Q: How does an antibody grip a surface crowded with acidic side chains? The target is a DUF2188 domain-containing protein from Microbacteriaceae.

Target: MSENDVTTRSNRGQWENAVEGRPELSASFSSKQEAVDQGRATADELGSEHIVEDAEPTGAVTDED

Starting Fv: VH: QVQLVQSGAEVKKPGSSVKVSCKASGGSYYDPTFSWVRQAPGQGLEWMGWINEFNGKANYAQKFQGRVIITADESSNTAYMELNSLKSEDTAVYYCAKELIVVDGPIIRVLSAVFGIWGQGTMVTVSS VL: DIVLTQTPLSLPVSLGDQASISCRSSQSLVASNGNTSLHWYLQKPGQSPKLLIYKVSNRLSGVPDRFSGSGSGTDFTLKISRVEAEDLGVYFCSQGVNPSQITFGAGTKLELK

Modelled complex:
Amino acid sequence: MSENDVTTRSNRGQWENAVEGRPELSASFSSKQEAVDQGRATADELGSEHIVEDAEPTGAVTDED
Amino acid sequence: QVQLVQSGAEVKKPGSSVKVSCKASGGSYYDPTFSWVRQAPGQGLEWMGWINEFNGKANYAQKFQGRVIITADESSNTAYMELNSLKSEDTAVYYCAKELIVVDGPIIRVLSAVFGIWGQGTMVTVSS
Amino acid sequence: DIVLTQTPLSLPVSLGDQASISCRSSQSLVASNGNTSLHWYLQKPGQSPKLLIYKVSNRLSGVPDRFSGSGSGTDFTLKISRVEAEDLGVYFCSQGVNPSQITFGAGTKLELK
């Protein structure tokens, strides 16, 4: 069960945030950065994980698996 | 790798205010959130609040509601914690922290309320 | 608020001993996404806390495999199979089921006899 987890992903030239179990909270953006920032904000509000599907990750990370 | 660098130690009188800064460097692309945690000498950890620098929204622990103001400047990737009406019991090390980011190939997970990176701490001493 | 009770508060050991630290919560730590929001930090003297284990049992990269976390519901344990000098310090459990109500245990000091 991953309810309330937020996934940011690319879809046909757009970036979308999908919220598991909460389709009314879904949103799309033309900017990757805007989608990532808003996705994180939504996950923070819900107390959930933010998952970003990013084929070419950029920036610093704190752990890798 | 993200690094958090905090402003220097402060000595304050009772009744005054302190404002501590925390600058994230090395990129914080996936996590715009800063948390503040303090630790009195010889004591445990006490969460104070967090801010999302993207939207400026802050949440505060009930104990600090009304005395703490957490703000952020997105353009400089810097968060601030201001504590007002200082008392001697506010003497503590103040830490900023950011959430854990786990990378698994093309999948990046940012975990809520799990602090993967901590600043070096800022000692605030309140004495008359 | 969710209260985390750590026992013992002080744990004297000899190097090479097994150490076991308990964290008990006042209520369930299962978050809305089904994850158990229980994490472990180590703070060495004069240093910032460092994350060791997240979500009960997941070791951060670089944390030695002599550290293991376990538990479910309200009862959680951190074990060190063979204590080394670098493991000395204060261990804290934490929870963040509600991200506006993050709390820490009082800490367990792992120290030499």

A: Carboxylates need hydrogen-bond donors or positive partners, while exposed strand edges offer backbone pairing. Here CDR-H3 runs along a target strand and the other heavy-chain loops meet a helix. All structures and outcomes are computed, not measured. Numbering is sequential along each chain; residues labelled VH or VL are the binder's, and the rest are the target's.

Q: True or false: swapping VH proline 106 to asparagine would favor binding.

A: True, as predicted. This CDR-H3 position keeps its backbone hydrogen bond with Asp54 and now also rests against that residue. A polar, less rigid residue may suit this acidic loop. The variant becomes the parent.

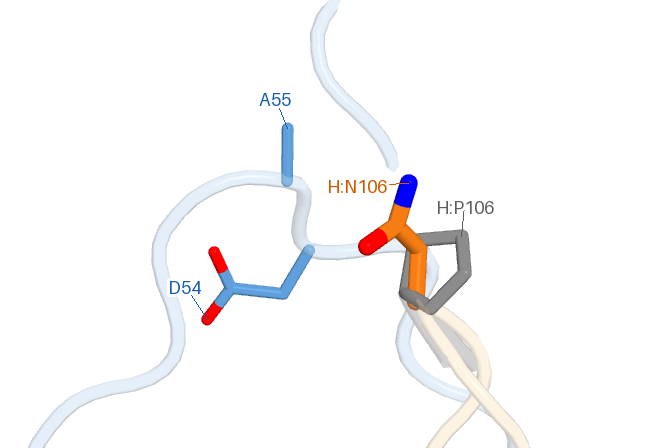
VH proline 106 to asparagine near Asp54 and Ala55, with the old side chain gray, the new orange and target residues blue. Throughout, dashed lines are the polar contacts of just the one model drawn; the text follows the consensus of the predictions, so the two can differ.

Q: Is VH isoleucine 108 to valine likely to strengthen binding?

A: No, it is predicted to be neutral. The shorter side chain gives up contact with Val52 and Pro57, but the backbone bond to Val52 survives and may matter more. The parent stays.

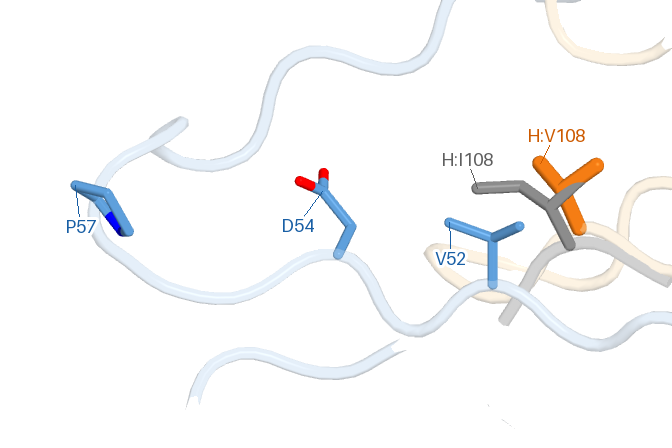
VH isoleucine 108 to valine near Val52, Asp54 and Pro57.

Q: Does VH glycine 27 to proline, with VH phenylalanine 54 to glutamate, make a stronger binder?

A: No, a weaker one in the prediction. VH Phe54 in CDR-H2 lies against Asp37 and Gln38; glutamate loses Gln38 and brings negative charge beside Asp37. Repulsion is plausible, but the proline, which loses a faint contact with Ala60, could contribute.

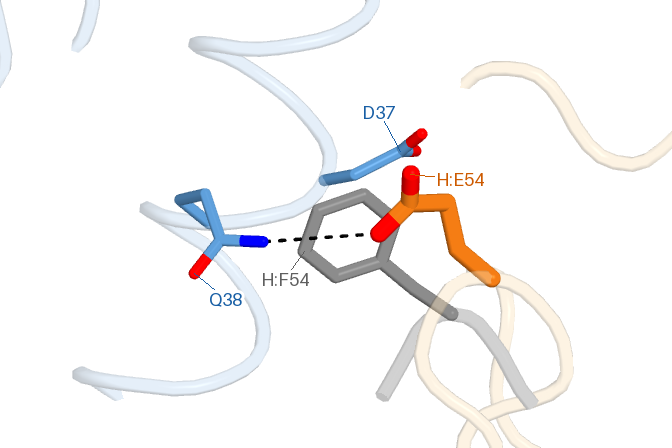
VH phenylalanine 54 to glutamate near Asp37 and Gln38.

Q: Is binding worse or better with VL serine 32 to tryptophan?

A: Predicted to be worse. This CDR-L1 serine hydrogen-bonds to Asn4, whereas tryptophan only grazes it, and neighboring VL Asn33 loses contacts with Glu3 and Asp5. The ring seems to disturb a polar network.

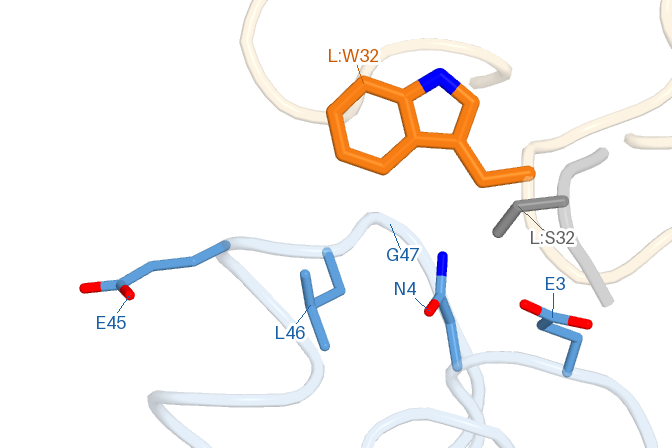
VL serine 32 to tryptophan near Glu3, Asn4 and Leu46.

Q: Could VH isoleucine 108 to tryptophan, with VH arginine 109 to leucine, cost some grip?

A: Yes, the predicted grip loosens greatly, and no reliable complex emerges. In the parent, VH Ile108 pairs with Val52 and VH Arg109 sits loosely by Glu49. Added bulk, lost positive charge or both could be responsible.

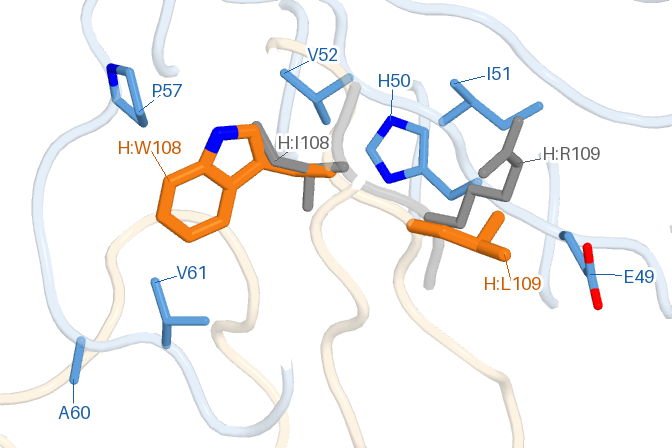
VH isoleucine 108 to tryptophan and arginine 109 to leucine near Glu49, Val52 and Pro57.

Q: Rank VH asparagine 55 to tyrosine, plus VH isoleucine 107 to tryptophan, against the parent.

A: The parent is predicted to bind far more strongly; the variant cannot be placed with confidence. VH Asn55 skims Ala41 and VH Ile107 leans on Glu53. Either ring might crowd the interface, but this trial cannot separate them.

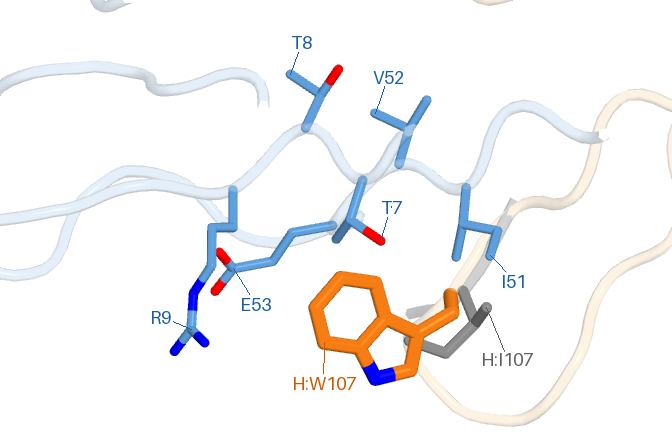
VH isoleucine 107 to tryptophan near Ile51, Val52 and Glu53.

Q: True or false: VH arginine 109 to glutamate would favor binding.

A: False; predicted binding falls sharply, with no dependable pose. The arginine only brushes Glu49, His50 and Ile51 in this parent, though it forms a salt bridge with Glu49 in the starting design. Reversing its charge probably sets two carboxylates against each other.

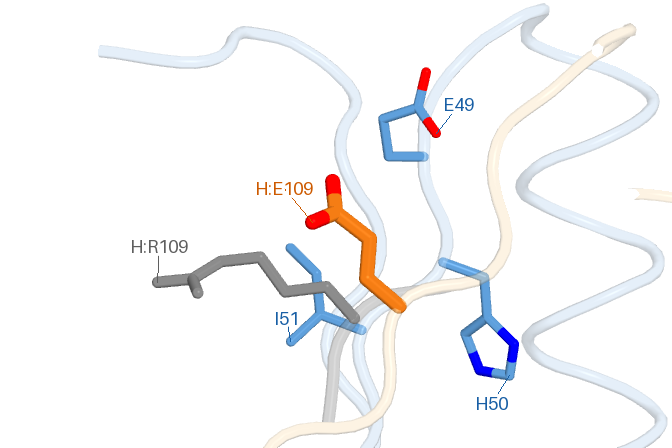
VH arginine 109 to glutamate near Glu49, His50 and Ile51.

Q: Is VH asparagine 55 to serine, with VL asparagine 35 to leucine, likely to strengthen binding?

A: No, the prediction is neutral. Leucine forfeits a hydrogen bond to Glu49, and the serine remains peripheral. New polar contacts elsewhere, including a salt bridge from VH Asp31 to Arg40, may compensate. Neither swap is kept.

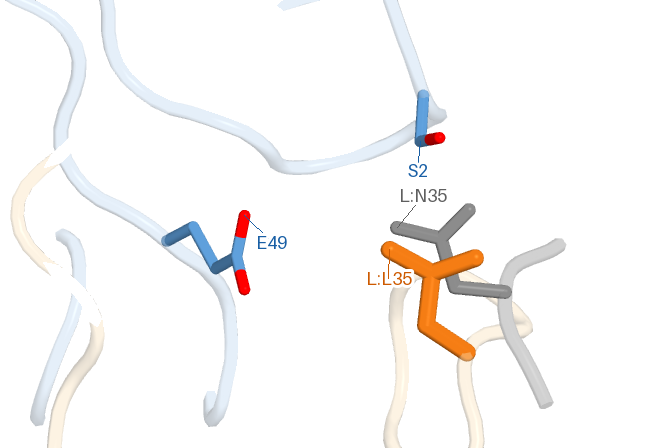
VL asparagine 35 to leucine near Ser2 and Glu49.

Q: Is the variant with VH glycine 27 to arginine and VH leucine 100 to isoleucine a stronger binder?

A: No, it is expected to bind about as well. Arginine reaches Gln33 without forming a salt bridge, and isoleucine settles against Asp63, but hydrogen bonds to Asp44 and Arg40 disappear elsewhere. Gains and losses may cancel, and the parent stands.

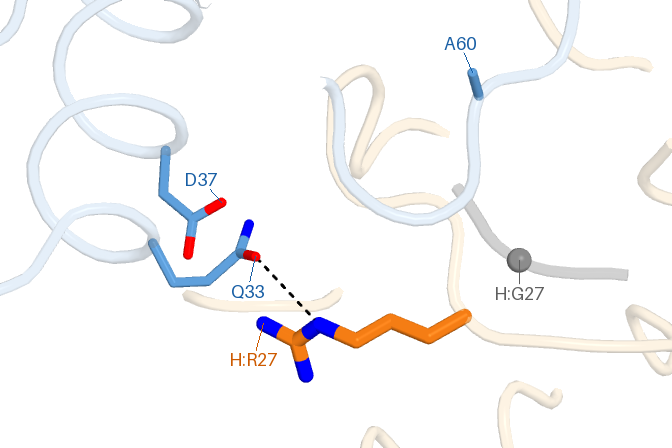
VH glycine 27 to arginine near Gln33, Asp37 and Ala60.

Q: Is binding worse or better with VL proline 99 to alanine?

A: Neither; predicted binding is unchanged. This CDR-L3 proline rests on Gly47, which alanine scarcely reaches, so that contact looks dispensable. The swap is not kept.

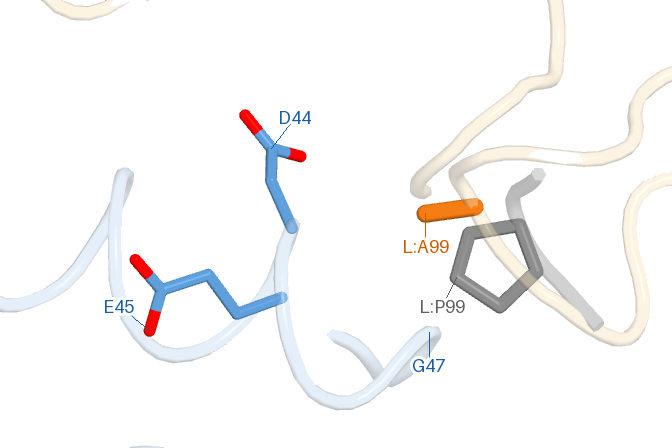
VL proline 99 to alanine near Asp44, Glu45 and Gly47.

Q: Could VH asparagine 106 to aspartate loosen the grip?

A: No, the modelled grip stays as before. Aspartate keeps the backbone bond with Asp54 and adds one with Ala55, perhaps offsetting its like charge beside Asp54. The parent keeps asparagine.

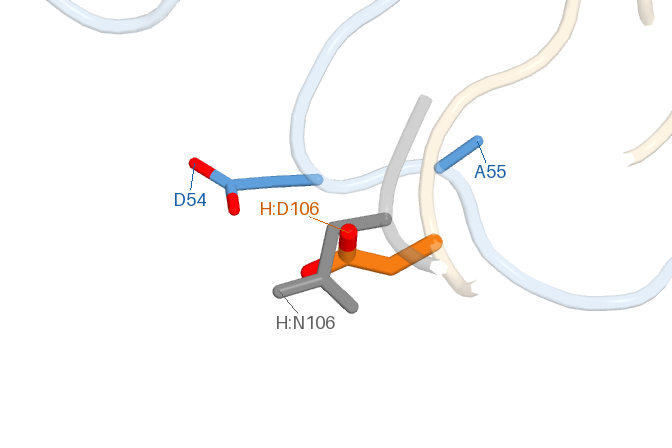
VH asparagine 106 to aspartate near Asp54 and Ala55.

Q: Which binds more strongly, the parent or VH tyrosine 29 to glycine with VH phenylalanine 54 to tyrosine?

A: The variant, by prediction. In CDR-H1, glycine keeps the backbone bond to Gln33 but sheds the ring's contacts with Gln33 and Thr58. VH Tyr54 covers Asp37 and Gln38 as phenylalanine does. These contacts do not explain the gain, and neither swap can be credited alone. Both enter the parent.

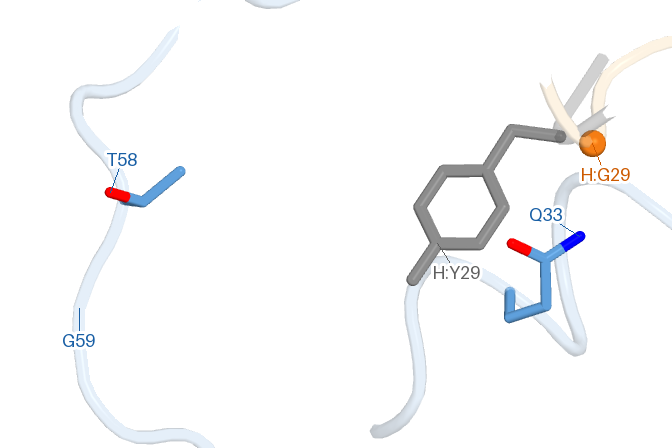
VH tyrosine 29 to glycine near Gln33, Thr58 and Gly59.

Q: True or false: VH proline 32 to serine would favor binding.

A: True in the prediction, and it is carried forward. Proline presses on Arg40, while serine hardly meets it. However, VH Asn52 gains contact with Ala41, and VH Ser112 bonds to the Ser48 backbone. Freeing CDR-H1 may let neighboring loops settle.

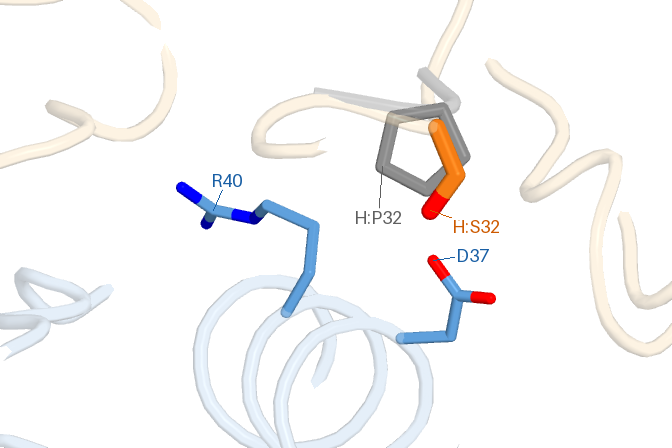
VH proline 32 to serine near Asp37 and Arg40.

Q: Is VH serine 32 to lysine, with VH isoleucine 108 to aspartate, likely to strengthen binding?

A: No, it is predicted to weaken it greatly. Lysine gains a salt bridge with Asp37, and aspartate retains the backbone bond to Val52, but VH Ser112 loses its bond to Ser48. A carboxylate beside hydrophobic Val52 may be costly, though neither swap is tested alone.

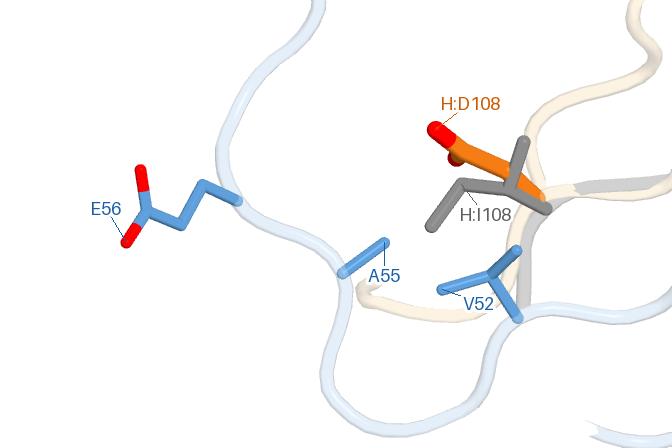
VH isoleucine 108 to aspartate near Val52, Ala55 and Glu56, with the old binder laid onto the new pose.

Q: Does VH serine 32 to threonine make a stronger binder?

A: No, predicted binding is similar. Both small hydroxyl side chains only skirt Asp37 and Arg40, so the extra methyl seems to matter little. Serine stays.

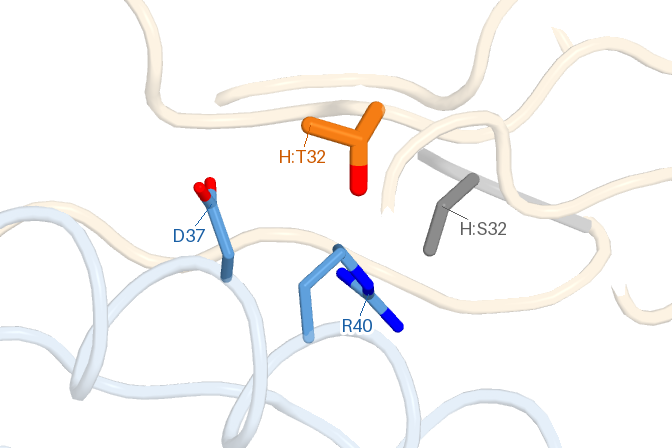
VH serine 32 to threonine near Asp37 and Arg40.

Q: Is binding worse or better with VH glycine 29 to glutamine and VH tyrosine 30 to leucine?

A: Worse, as modelled. Glutamine preserves the backbone bond to Gln33, but leucine loses the tyrosine's contact with Val52 and hydrogen bond to Asp54. That loss is the likelier cause, although the swaps come together.

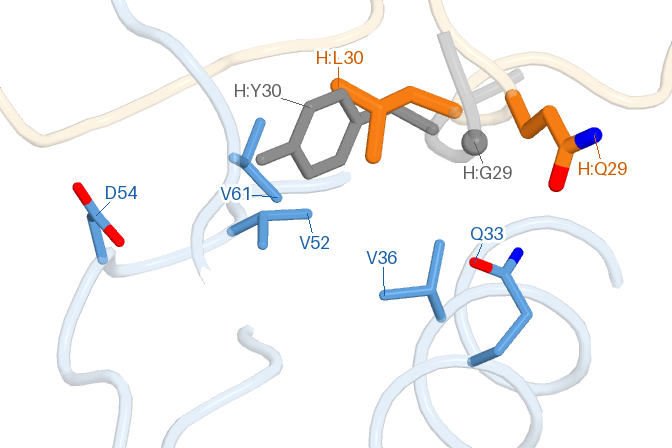
VH tyrosine 30 to leucine and glycine 29 to glutamine near Gln33, Val52 and Asp54.

Q: Which design comes out best?

A: The parent carrying VH Gly29, Ser32, Tyr54 and Asn106, predicted to bind far better than the start.

Final Fv: VH: QVQLVQSGAEVKKPGSSVKVSCKASGGSGYDSTFSWVRQAPGQGLEWMGWINEYNGKANYAQKFQGRVIITADESSNTAYMELNSLKSEDTAVYYCAKELIVVDGNIIRVLSAVFGIWGQGTMVTVSS VL: DIVLTQTPLSLPVSLGDQASISCRSSQSLVASNGNTSLHWYLQKPGQSPKLLIYKVSNRLSGVPDRFSGSGSGTDFTLKISRVEAEDLGVYFCSQGVNPSQITFGAGTKLELK

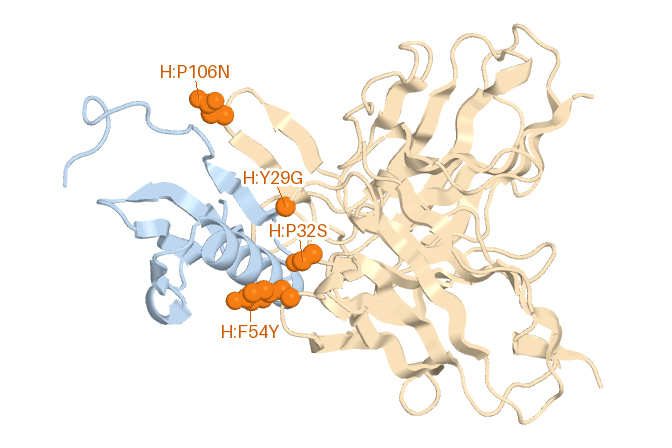
The final complex, with the target pale blue, the binder pale orange and side chains that differ from the start as orange spheres.

Q: What does this target want from a binder?

A: The predictions favor CDR-H3 backbone pairing from VH 106, 108 and 110 to Asp54, Val52 and His50, with asparagine or aspartate at VH 106 and isoleucine or valine at VH 108. Glu49 faces positive partners in VH Arg109 and VL Lys55, while VH Lys57 pairs with Glu45 and VH Glu99 with Arg40. The best-ranked designs keep VH Tyr30 by Val52 and Asp54, an aromatic at VH 54, a small hydroxyl residue at VH 32 and serine at VL 32.

The predictions disfavor glutamate at VH 109 and tryptophan at VL 32. Tryptophan at VH 107 or 108, acids at VH 54 or 108, and leucine at VH 30 are also suspect, though seen only in paired swaps.